# Side chains at the interface of a minibinder and GcvH

The target was the glycine cleavage system protein GcvH from the Asgard group.

Target sequence: MTEEIVIKDKYVIKKEPFKYTKTHEWLLEQEDGTWLYGITGYAATELGELAFVEFPEVGDTFEAEESMGVIEALKTVSDYYAPFDCEVVEIHEELEDDANIIHEDCYGEGWMLKVKPTNGTDTLITAEEYAEIVKKEIEH

Starting minibinder sequence: MEYDVDKYGDDPELQELARQANALGREAAAFKEGFLGPEGLAEAERRLGDEEAMYAYRKEARAINTPMMRKVIAVMVQVEQLKERRAAEQ

All structures were predicted, and every effect on binding was computed from them rather than measured.

## Helix 3 along the target surface

Mutant 1 changed R to Y at position 58, in the binder's third helix, and gave a large predicted loss. In the starting design, which was the first reference, R58 lay against target E57 and formed a salt bridge with it. The mutant could not be placed reliably on the target, so the value of that charge pair was only an inference.

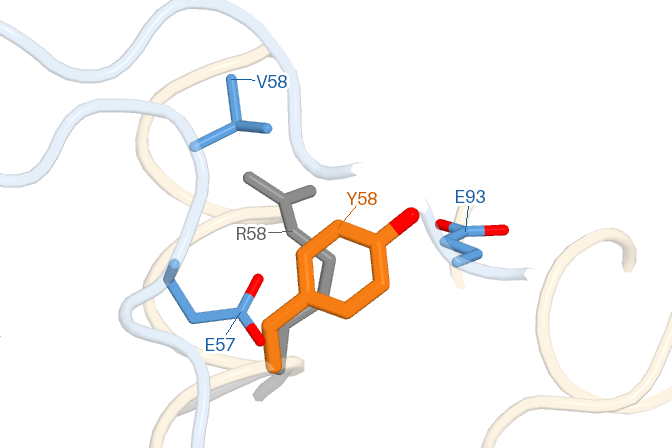
R to Y at position 58, laid onto the reference's pose, with the old side chain gray, the new one orange and target E57, V58 and E93 blue. Throughout, dashed lines are the polar contacts of just the one model drawn; the text goes by what most predictions agree on, which may be fewer bonds.

Mutant 2, M to L at position 69, had lower predicted affinity. Both side chains rested on target F52, but with leucine, binder T66 lost contact with target E54, and binder V77 with target L74. The branched side chain may have shifted how the helix sat.

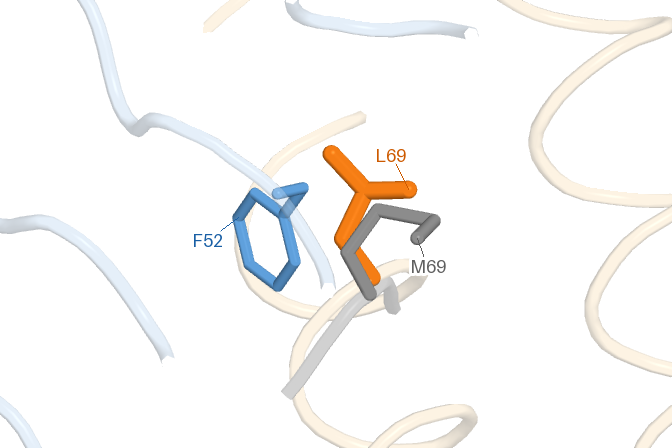
M to L at position 69, with target F52.

Mutant 3, I to M at position 73, was expected to hurt. Isoleucine touched target A51, F52 and E72; methionine gave up F52 and reached target A73 and L74. Binder Y55 gained target V58, while binder V77 lost L74, perhaps displaced by the longer side chain.

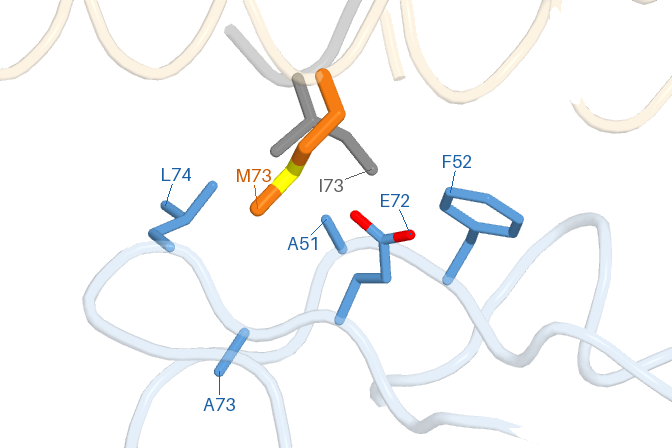
I to M at position 73, with target A51, F52, E72, A73 and L74.

Mutant 4, N to F at position 65, brought a predicted gain. Asparagine had only grazed target F52, whereas phenylalanine settled against it, plausibly giving the aromatic ring a better nonpolar partner. Target V58 also gained contact with binder Y55 and a backbone hydrogen bond from binder R58. This mutant became the reference.

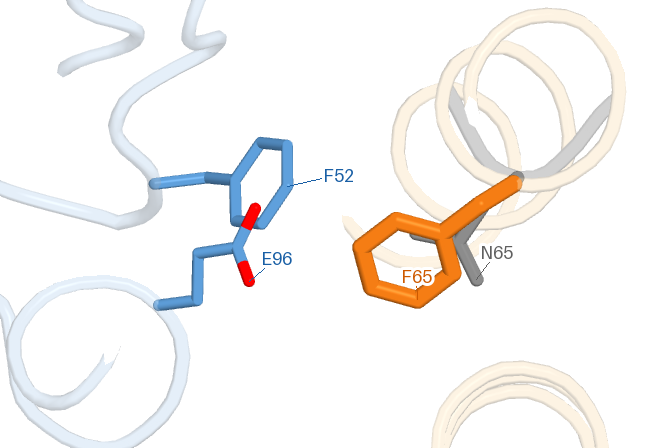
N to F at position 65, with target F52 and E96.

## Contacts around target D60, E57 and L74

Mutant 5 changed Y to F at position 55, and predicted affinity was much lower. Tyrosine lay over target V58 and G59 and hydrogen-bonded to target D60; phenylalanine kept only G59. Binder K59 also stopped packing against D60, although binder R62 gained packing with target E57. Since the two side chains differ only by a hydroxyl, its hydrogen bond was probably an important anchor.

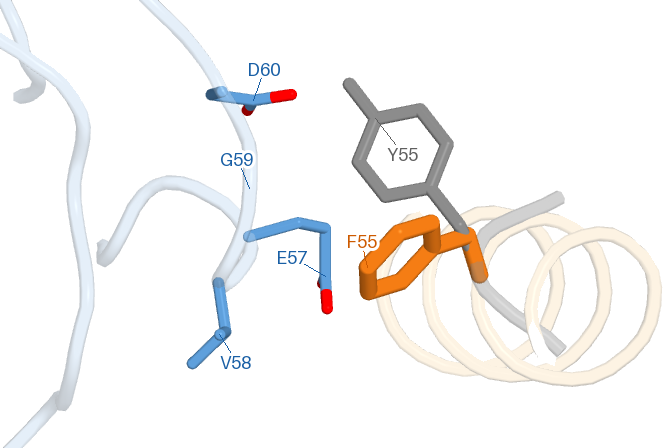
Y to F at position 55, with target E57, V58, G59 and D60.

Mutant 6 combined Y to V at position 55 with E to I at position 80, for a large predicted loss. In the reference, Y55 bonded to target D60 and E80 leaned on target L74. No dependable arrangement emerged for the mutant. Losing the tyrosine could have been enough, given mutant 5, so the effect of I80 remained unknown.

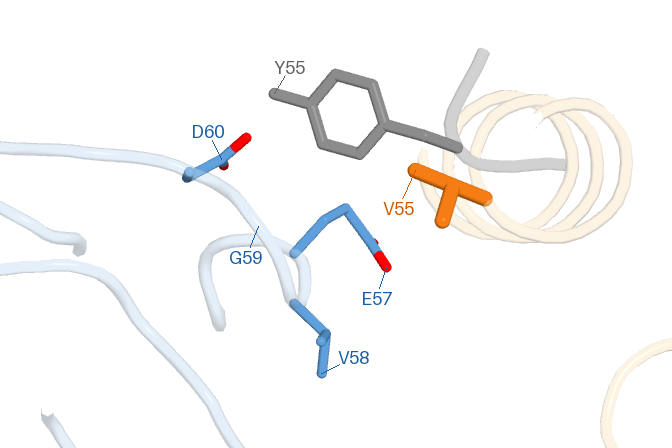
Y to V at position 55, with target E57, V58, G59 and D60.

Mutant 7 paired R to Q at position 62 with I to L at position 73 and was expected to hurt badly. R62 had formed salt bridges with target E57 and E96, which neutral glutamine cannot make, and I73 had fitted against target A51, F52 and E72. The modelled complex was too uncertain to read, and neither replacement could be blamed alone.

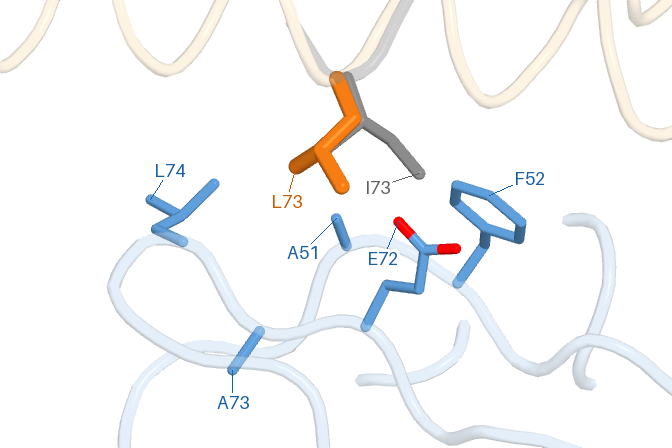
I to L at position 73, with target A51, F52, E72, A73 and L74.

## The rim and the central face

Mutant 8, M to R at position 1, left predicted affinity about the same. Methionine, in the binder's terminal loop, only brushed target D97, and arginine found no lasting partner. Binder Y55 lost its contact with target V58 at no apparent cost. The reference was unchanged.

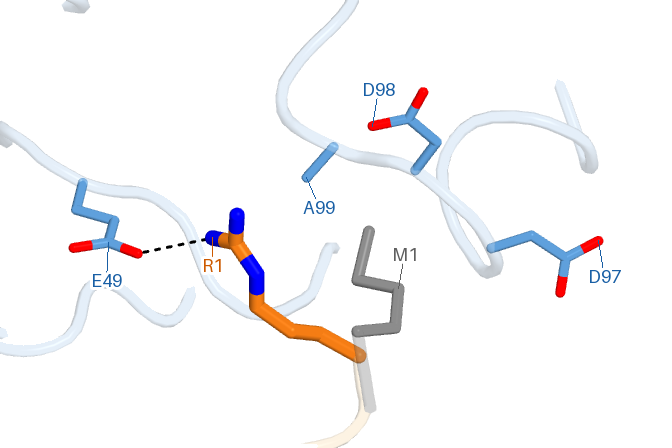
M to R at position 1, with target E49, D97, D98 and A99.

Mutant 9, K to Y at position 59, produced a predicted loss. Lysine had lain against target E57 and D60, forming a salt bridge with D60, while tyrosine scarcely reached E57. Binder Y55 also lost target G59, and binder E80 came near the like-charged target E49. This acidic patch seemed to favor a positive charge.

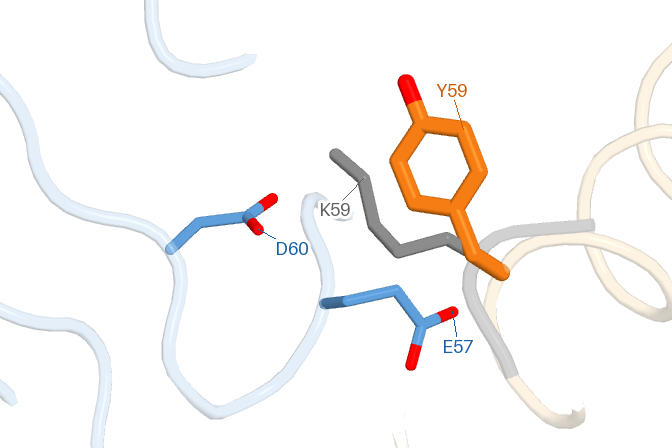
K to Y at position 59, with target E57 and D60.

Mutant 10 changed E to S at position 84, with no appreciable predicted effect. Neither side chain, near the end of helix 3, made lasting contact with the target, and the replacement was not kept.

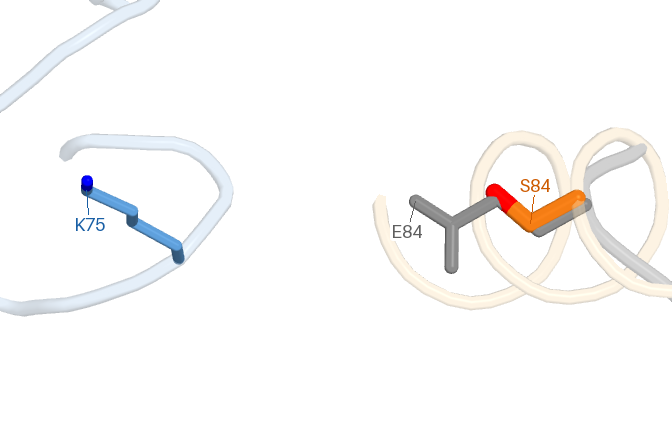
E to S at position 84, with target K75.

With mutant 11, M to Y at position 69, predicted affinity was far lower. Tyrosine met target F52 just as methionine had, so the contacts did not explain the drop. Taken with the leucine result, it suggested that this site suited a slender, flexible side chain better than a branched or aromatic one.

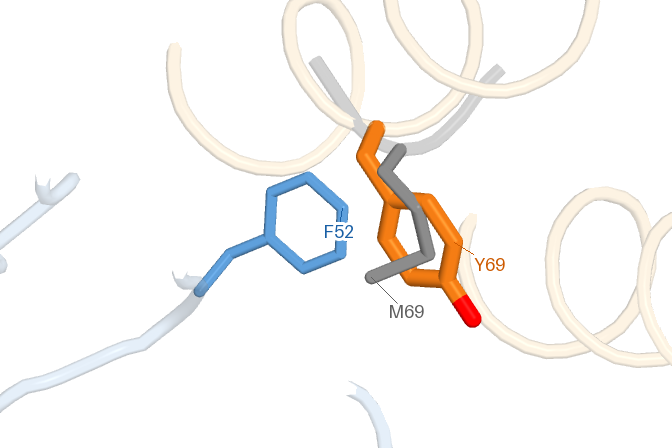
M to Y at position 69, with target F52.

Mutant 12, K to R at position 59, was expected to hurt. Arginine preserved the contact with target E57 and the salt bridge to target D60, but no longer packed against D60. Charge alone was apparently insufficient, and lysine's smaller end group may have fitted better than either arginine or tyrosine.

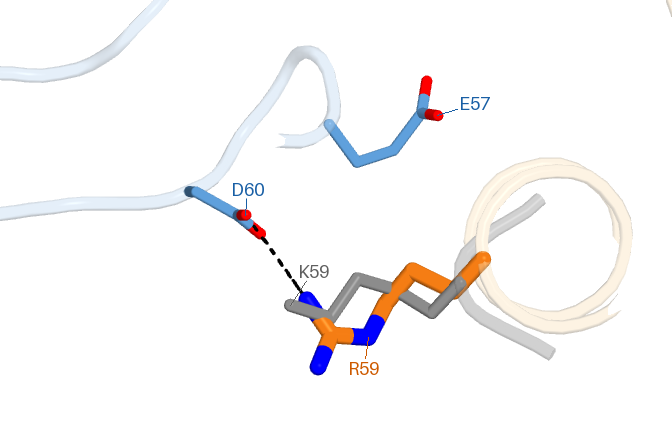
K to R at position 59, with target E57 and D60.

Mutant 13, E to Q at position 84, was predicted to be neutral and was not carried forward. Like glutamate and serine, glutamine held no steady partner on the target, consistent with a position outside the interface.

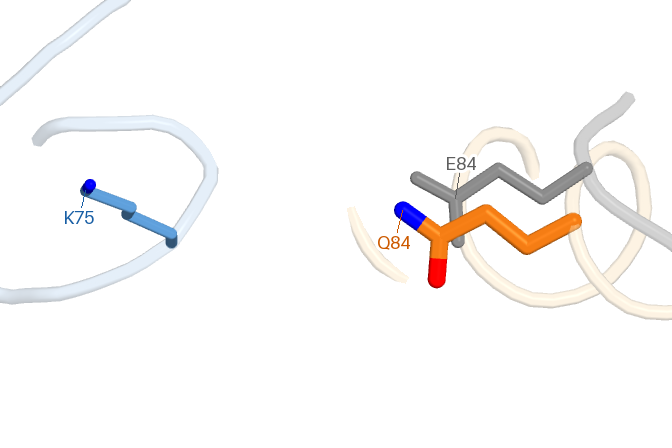
E to Q at position 84, with target K75.

Mutant 14 joined M to R at position 1 with I to V at position 73, and predicted affinity was higher. Residue 1 only skimmed target D97 before and after. Valine kept target A51 and E72 but let go of F52. Because R1 alone had been neutral, valine was the likelier source of the gain. Methionine at position 73 had also lost F52 yet fared worse, so valine's compact shape may have been what mattered. Both replacements entered the new reference.

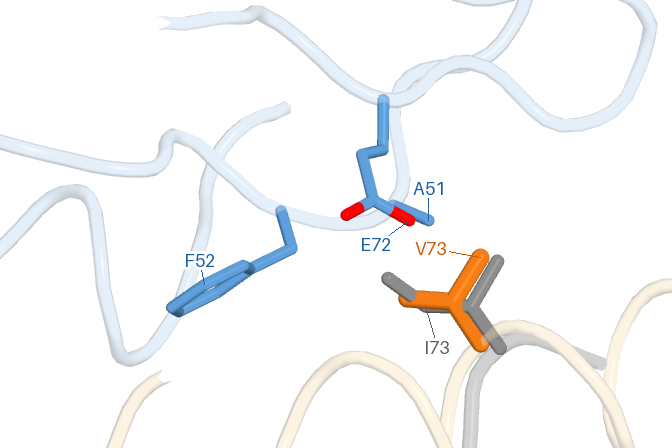
I to V at position 73, with target A51, F52 and E72.

## The N terminus and the middle of helix 3

Mutant 15, R to W at position 1, showed neither a predicted gain nor a loss. The large aromatic side chain made only glancing contact with target D97, as arginine had, and R1 stayed in the reference.

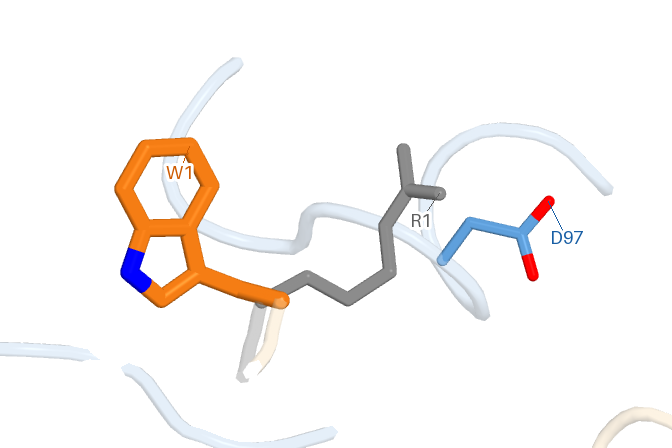
R to W at position 1, with target D97.

In mutant 16, R to G at position 1, predicted affinity was essentially unchanged. Glycine also just grazed target D97, suggesting that the side chain here contributed little. The reference again kept R1.

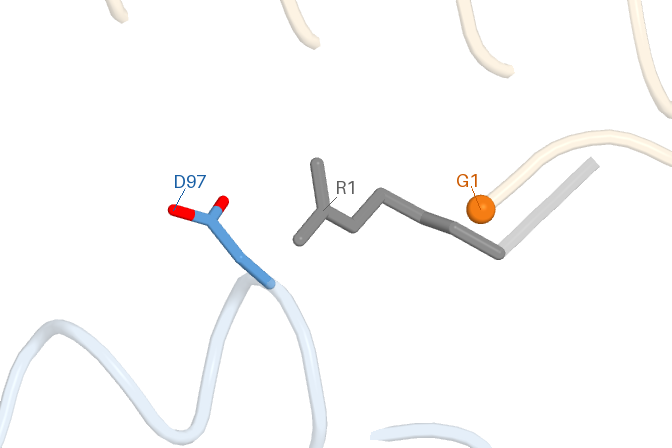
R to G at position 1, with target D97.

Mutant 17, P to E at position 67, was expected to help and became the reference. Neither residue engaged the target steadily, so contacts offered no explanation. Proline lacks the backbone amide hydrogen used in helical hydrogen bonds, and replacing it may have steadied the helix that carried most of the interface.

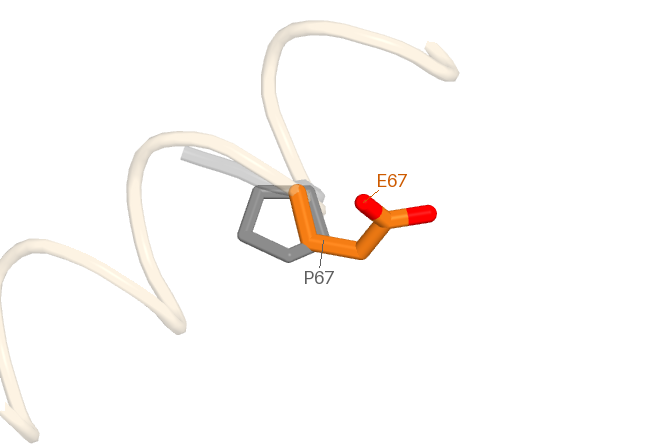
P to E at position 67, with no target residue near enough to be drawn.

## The whole interface

Mutant 17 was the best design overall, with a large predicted gain over the start. It carried M to R at position 1, N to F at position 65, P to E at position 67 and I to V at position 73.

Final minibinder sequence: REYDVDKYGDDPELQELARQANALGREAAAFKEGFLGPEGLAEAERRLGDEEAMYAYRKEARAIFTEMMRKVVAVMVQVEQLKERRAAEQ

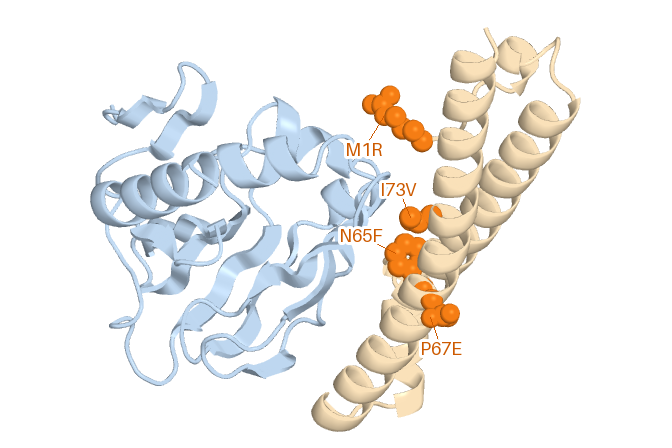
The final complex, with the target pale blue, the binder pale orange and the side chains that differ from the start as orange spheres.

The predictions favored a binder that met the target's acidic residues with well-placed positive charges and a hydrogen bond donor. In the final model, binder R58 paired with target E57, binder K59 with target D60, and binder R62 with target E57 and E96, while binder Y55 hydrogen-bonded to D60. Single replacements supported tyrosine at 55, arginine at 58 and lysine at 59; R62 was never changed alone. Two untested binder residues added salt bridges, K32 to target E96 and D97, and R70 to target E54.

On the nonpolar patch, the predictions favored phenylalanine at 65 and methionine at 69 against target F52, and a small valine at 73 against target A51 and E72. Binder M76, V77 and E80 covered target L74. Positions 1 and 84 tolerated every residue tried, even though R1 formed a salt bridge with target D98 in the final model. The predictions argued against removing the hydroxyl at 55, trading the charges at 58 or 59 for an aromatic ring, and keeping proline at 67. They also disfavored the seemingly mild choices of arginine at 59, leucine at 69 and methionine at 73.